Researcher: The target is a CBM-cenC domain-containing protein: MADITHGAWIKDGKAVDKVFSNGKQVYGRNLISGSYDFSFGGITNNSGGTIQKVTMDSGEVALHVIGTSNSSGFYRWFNFPTTGKYVISAEVKGTGIVSRLGWENWEDPEQMASMTPTNDWQRVSRTTSFNSKGYAFDFYGTMDVYVRFLKLEKGTTATPYSLAPEDILK

The starting minibinder is: SEEEEASYQALLARMKELFKKHKVRIEPEDGEVVDAAENPGKLPESPEALLAAVADVLPEDIPELRRIYRRR

Co-folded model of the target and the binder:
Amino acid sequence: MADITHGAWIKDGKAVDKVFSNGKQVYGRNLISGSYDFSFGGITNNSGGTIQKVTMDSGEVALHVIGTSNSSGFYRWFNFPTTGKYVISAEVKGTGIVSRLGWENWEDPEQMASMTPTNDWQRVSRTTSFNSKGYAFDFYGTMDVYVRFLKLEKGTTATPYSLAPEDILK
Amino acid sequence: SEEEEASYQALLARMKELFKKHKVRIEPEDGEVVDAAENPGKLPESPEALLAAVADVLPEDIPELRRIYRRR
């Protein structure tokens, strides 16, 4: 099926935080305004990584990330709007190994783990292990990859990519 | 056109039935959880935008909903 442009759920001019179908969460609000084109700031090069925005033929922006070690790539600090658990997700494709993909801290594979990309987009997610006011998101490795459709959601359930409601609302 | 409007209304009606069947619930930012079938809110005015908006919620029903839309 062709990739359908994902909007945000809006009710009475206001954002919807979650949608459930048959008791299962099927939508969560993306907290990253500007995620479609990486127009948000704060992405920071680490250990000689190369980070370049690339506009895809379909209109979204991907980050082209080249890293040369387990510490090479980018990080971005996220401040959470309320203390709680959060999940971040993104699509990744390319070569090499993203040796550290996730929230900065540590030994919990739900929070931080490696990821082996392929030539096809794969969606990956990482949850915080503890209630938090914020975390750095790390993306490091010996790799040549593209990253798109970054989504931050409150809770531990990652849902398919959607725009932040602020990107639709005036 | 009248034909396009009739198709859109048929699509809306079927979608609301499916929201009821699947007990779709909406949690707005105000925190009050509501039944989507009874309180769908402001929906996109075009069939294509409407189908895109519900694709993740009613994925198994998209083919049926597209048939209702495709009158020509």
């Amino acid at each position: 099926m062709a990739d359908i442009t994902h909007g945000a759920w809006i009710k009475d001019g206001k954002a919807v935080d979650k949608v459930f179908s048959n008791g299962k969460q099927v939508y969560g609000r993306n907290l990253i305004s500007g995620s479609y084109d990486f127009s948000f700031g704060g992405i920071t090069n680490n250990s000689g990584g190369t980070i370049q925005k690339v506009t895809m033929d379909s209109g979204e922006v991907a980050l082209h990330v080249i890293g040369t070690s387990n510490s090479s790539g980018f990080y971005r600090w996220f401040n959470f709007p309320t203390t709680g658990k959060y999940v971040i997700s993104a699509e990744v494709k390319g070569t090499g190994i993203v040796s550290r993909l996730g929230w900065e801290n540590w030994e919990d594979p739900e929070q931080m783990a490696s990821m082996t990309p392929t030539n096809d987009w794969q969606r990956v997610s990482r949850t915080t292990s503890f209630n938090s006011k914020g975390y750095a998101f790390d993306f490091y490795g010996t790799m040549d990859v593209y990253v798109r459709f970054l989504k931050l959601e409150k809770g531990t359930t990652a849902t398919p990519y959607s725009l932040a409601p602020e990107d639709i609302l005036k | 056109s009248e034909e396009e409007e009739a198709s859109y209304q048929a699509l809306l009606a079927r979608m609301k039935e499916l929201f009821k069947k699947h007990k779709v619930r909406i949690e707005p930012e105000d925190g009050e959880v509501v039944d989507a079938a009874e309180n769908p809110g402001k929906l996109p005015e075009s069939p294509e935008a409407l189908l895109a908006a519900v694709a993740d919620v009613l994925p198994e029903d998209i083919p049926e909903l597209r048939r209702i839309y495709r009158r020509r």

Modeller: All structures and binding outcomes here are model predictions, and experiments might show otherwise.

Researcher: What happens with E27D in the binder's first strand and A53E in its third helix?

Modeller: The variant ranks lower. Originally, E27 forms backbone hydrogen bonds with target D17 and K18, and A53's backbone bonds to target W9. The variant cannot be placed reliably, so the cause stays open.

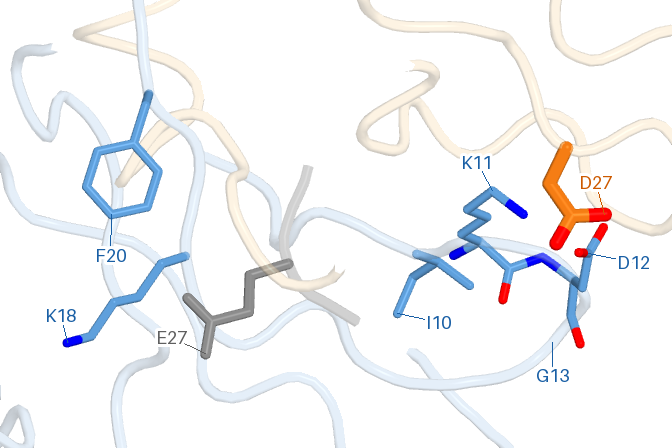
E27D overlaid on the baseline's pose near target K18 and F20, with the old side chain gray, the new one orange and target residues blue. The close-ups each come from a single predicted structure, whose polar contacts are dashed; only those that persist from model to model count as bonds in the text.

Researcher: And V24G in that strand, with V57R in the third helix?

Modeller: This also ranks lower. V24 rests against target S21, and V57 against target W9, V19 and V26. Losing a side chain or pushing charge into that hydrophobic patch could hurt, but the new pose is too uncertain to tell.

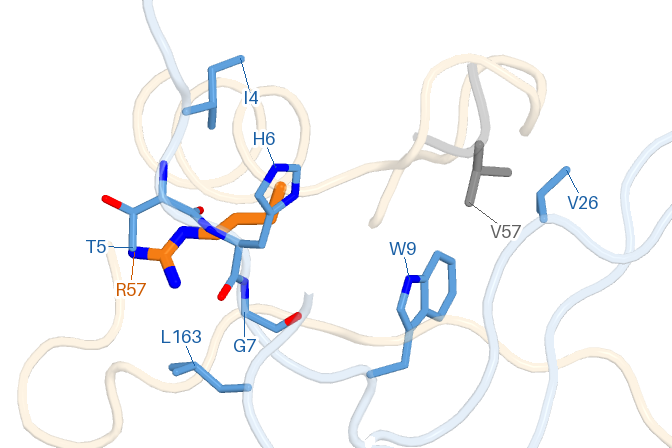
V57R overlaid on the baseline's pose near target W9 and V26.

Researcher: What about P28D in the strand and N39W in the second helix?

Modeller: The ranking hardly moves. Position 28 stays peripheral. N39 only grazes target K11, whereas tryptophan reaches target W9 and binder P40 settles against K11, with no evident benefit.

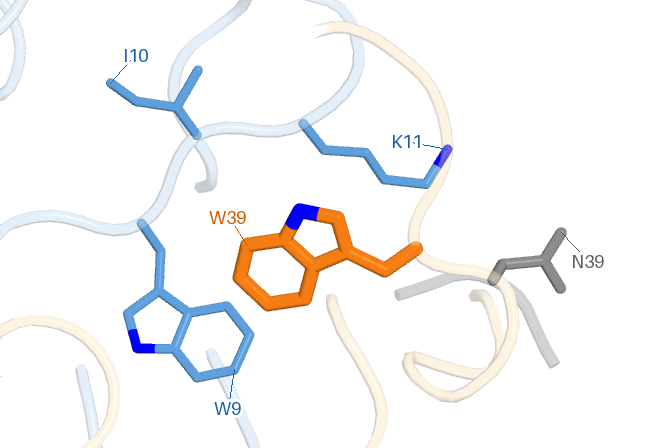
N39W beside target W9, I10 and K11.

Researcher: How do H22N in the first helix, R25L in the strand and A55M in the third helix fare?

Modeller: They rank about level. Asparagine preserves histidine's hydrogen bonds to target N22, leucine keeps the backbone bond to target F20, and methionine just brushes target T5. Binder D30 loses its salt bridge to target K14.

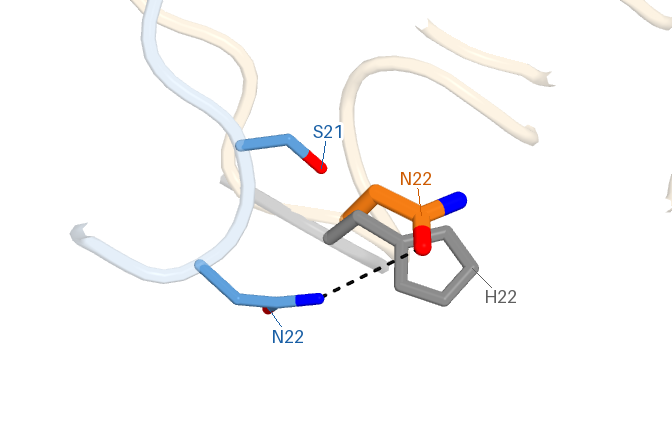
H22N beside target S21 and N22.

Researcher: Suppose the strand takes E27V and P28G.

Modeller: That ranks higher and becomes the baseline. Valine keeps the backbone bonds and the packing on target K18, and adds target F20. It suits strands and removes an acid near target D17, which may help, though glycine, still scarcely touching the target, could contribute too.

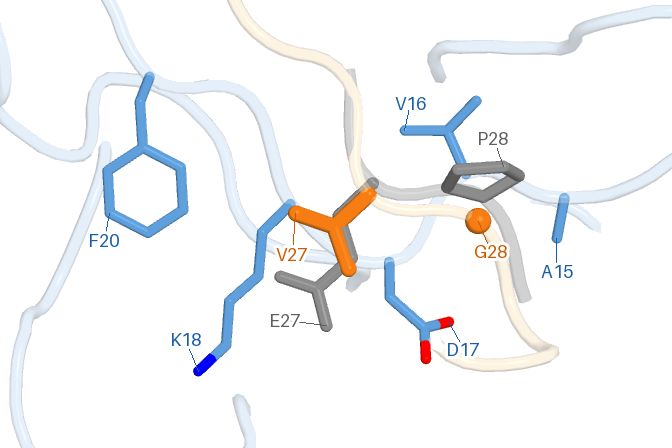
E27V and P28G along target A15 to K18 and F20.

Researcher: What do N39G and A53I do in the helices?

Modeller: The pair ranks lower. Glycine makes only glancing contact. Isoleucine keeps the backbone bond to target W9 and adds packing there and on target G7, but binder I26 and A52 lose target K11 and I4, respectively. The extra bulk may shift the fit.

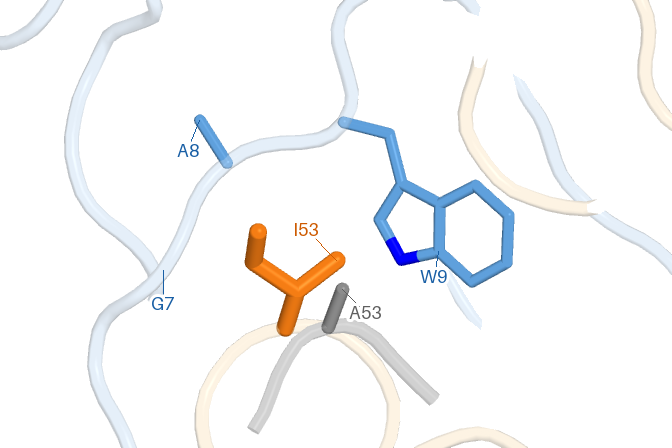
A53I beside target G7, A8 and W9.

Researcher: And R25L with P44F, in the loop before the third helix?

Modeller: These rank higher, and both join the baseline. Position 25 keeps its backbone bond. Proline has no stable contact, while phenylalanine lies against target W9; binder L43 also gains packing on target K11, and binder K42 a backbone bond to target D12. Since R25L appears in an earlier level step, the aromatic ring is the likelier cause.

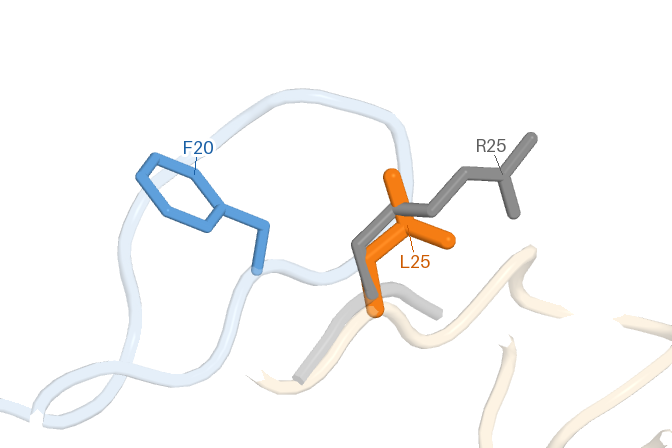
R25L beside target F20.

Researcher: What follows from V27A, P40V in the second helix and L43S in the loop?

Modeller: The design ranks far lower. Alanine retains the backbone bonds but gives up packing on target K18 and F20, and serine only skims target K11. Position 40 loses a faint contact. Stripping hydrophobic surface at 27 and 43 probably explains the drop.

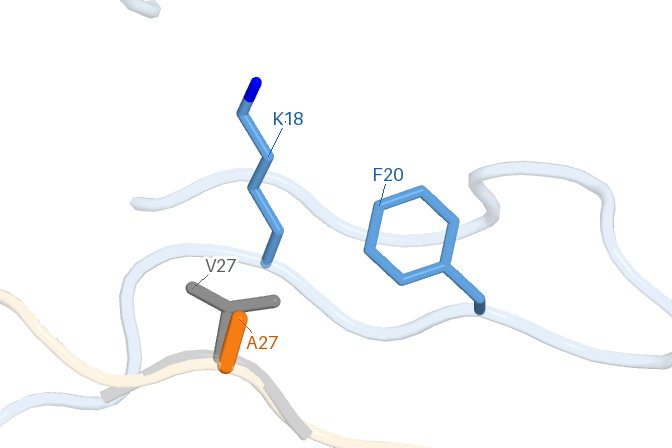
V27A beside target K18 and F20.

Researcher: How about the loop substitutions E29I and E45Q?

Modeller: The rank is essentially unchanged. Isoleucine trades a salt bridge with target R29 for packing on target A15, D17 and R29, perhaps an even exchange. Position 45 remains marginal.

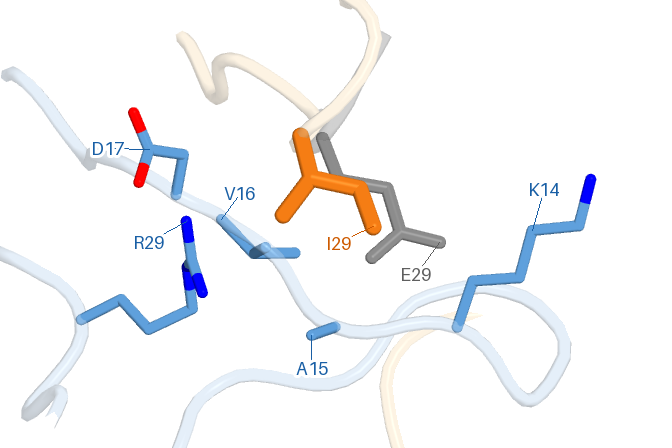
E29I near target A15, D17 and R29.

Researcher: What of G28K, L43W and F44Y?

Modeller: Together they rank lower. Lysine merely grazes target D17, while the larger loop residues keep the same partners, target K11 and W9. The contacts don't explain the decline.

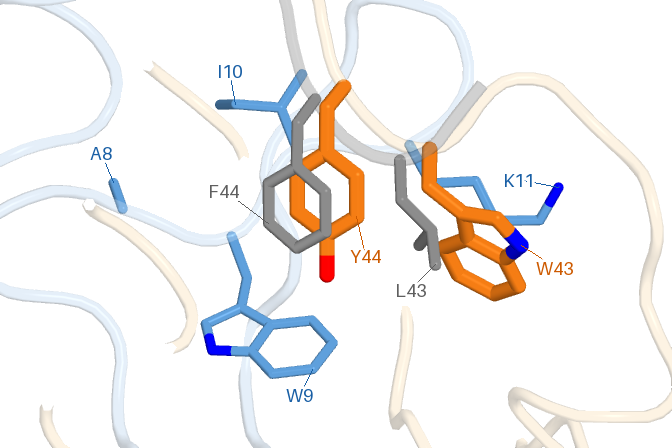
L43W and F44Y beside target A8 to K11.

Researcher: And L25R, I26V and V27E, all in the first strand?

Modeller: That strand ranks far lower. The backbone bonds survive, arginine gains packing on target F20, and V26 still meets target W9 and V16, adding V19. Glutamate, however, loses packing on target K18. Returning charge to this strand may be costly, but no substitution is isolated.

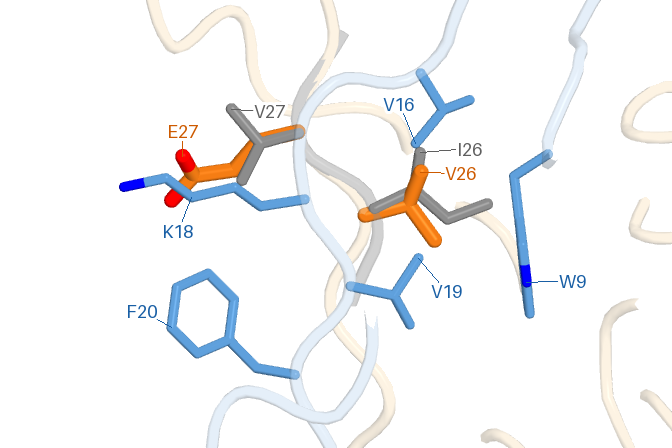
V27E and I26V near target W9, V16, K18 and F20.

Researcher: Take K23H just before the strand, L25A, and V54A in the third helix.

Modeller: This ranks much lower. Positions 23 and 25 keep their contacts, but A54 no longer reaches target W9. Binder A53 loses its bond to W9, and binder D56 leaves target P160 and bonds to W9 instead, suggesting the helix sits differently.

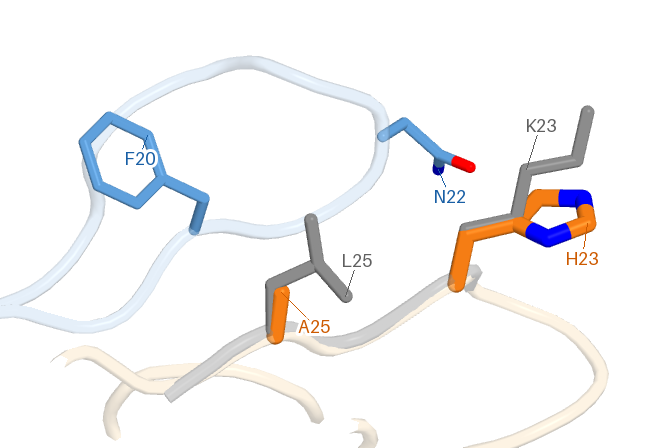
L25A and K23H beside target F20 and N22.

Researcher: What about S7A, P40V and A49L, one in each of the first three helices?

Modeller: The trio ranks higher and is carried forward. A7 and V40 make no lasting target contact, but leucine reaches target I4 and I168, which alanine does not. That hydrophobic patch plausibly helps, though binder N39 and K42 also gain packing, on target K11 and D12.

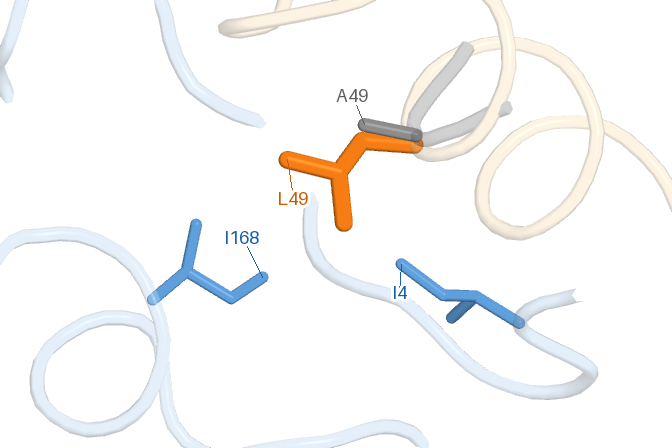
A49L beside target I4 and I168.

Researcher: How does L43A with V54T compare?

Modeller: It ranks far below the baseline. Alanine loses leucine's packing on target W9 and K11, threonine slips off W9, and binder K42 lets go of target D12. The loop seems to lose its anchor.

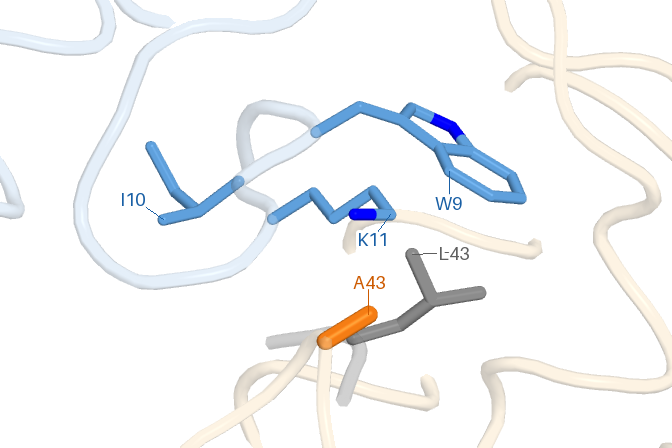
L43A beside target W9, I10 and K11.

Researcher: And V54T with E29Q?

Modeller: That ranks roughly the same. Glutamine gives up the salt bridge to target R29 and the backbone bond to target A15, packing on A15 instead. Threonine, shaped like valine, stays on target W9 here, which points to L43A as the previous step's main problem.

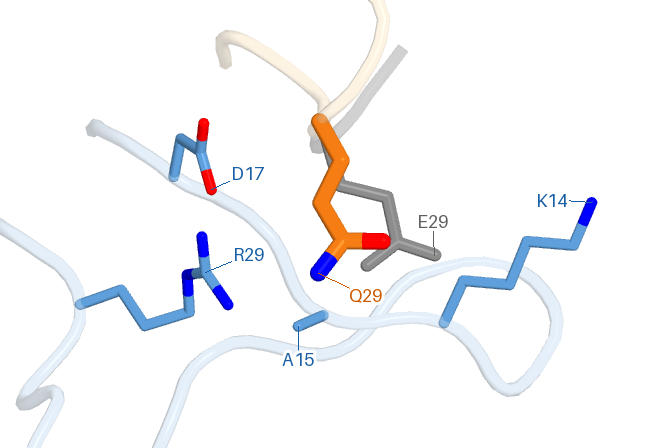
E29Q near target A15, D17 and R29.

Researcher: What happens with K23G and, in the fourth helix, E60D?

Modeller: Again the rank holds. Position 23 only brushes target F20 and N22, and position 60 stays off the interface. Binder E29 loses its backbone bond to target A15 without apparent cost.

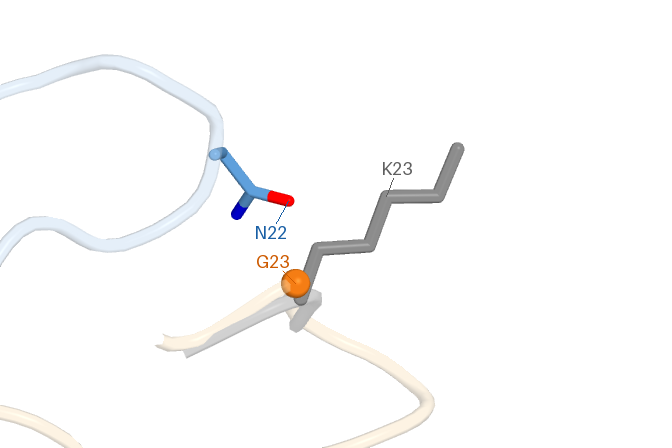
K23G beside target N22.

Researcher: Which design comes out best, and what does this target want?

Modeller: The best carries S7A, R25L, E27V, P28G, P40V, P44F and A49L, and ranks far higher than the start, with a confidently predicted interface: SEEEEAAYQALLARMKELFKKHKVLIVGEDGEVVDAAENVGKLFESPELLLAAVADVLPEDIPELRRIYRRR

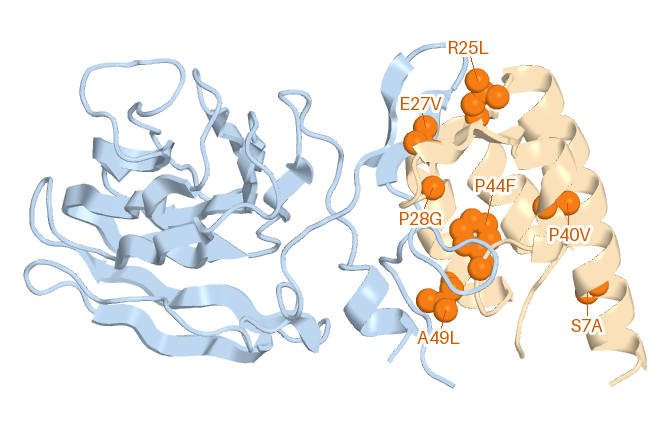
The final complex, with the target pale blue, the binder pale orange and side chains that differ from the start as orange spheres.

Modeller: The predictions favor hydrophobic side chains around target W9, supplied by binder F19, I26, L43, F44, V54 and V57, with threonine tolerated at 54. They favor a strand pairing through its backbone with target D17, K18 and F20, with valine at 27 covering K18 and F20, and leucine at 49 against target I4 and I168. Binder positions 23 and 29 look permissive, and the salt bridge to target R29 dispensable.

Although the evidence comes from combined substitutions, the predictions argue against shrinking binder L43, placing alanine or an acid at 27, alanine at 54 or arginine at 57, and enlarging A53.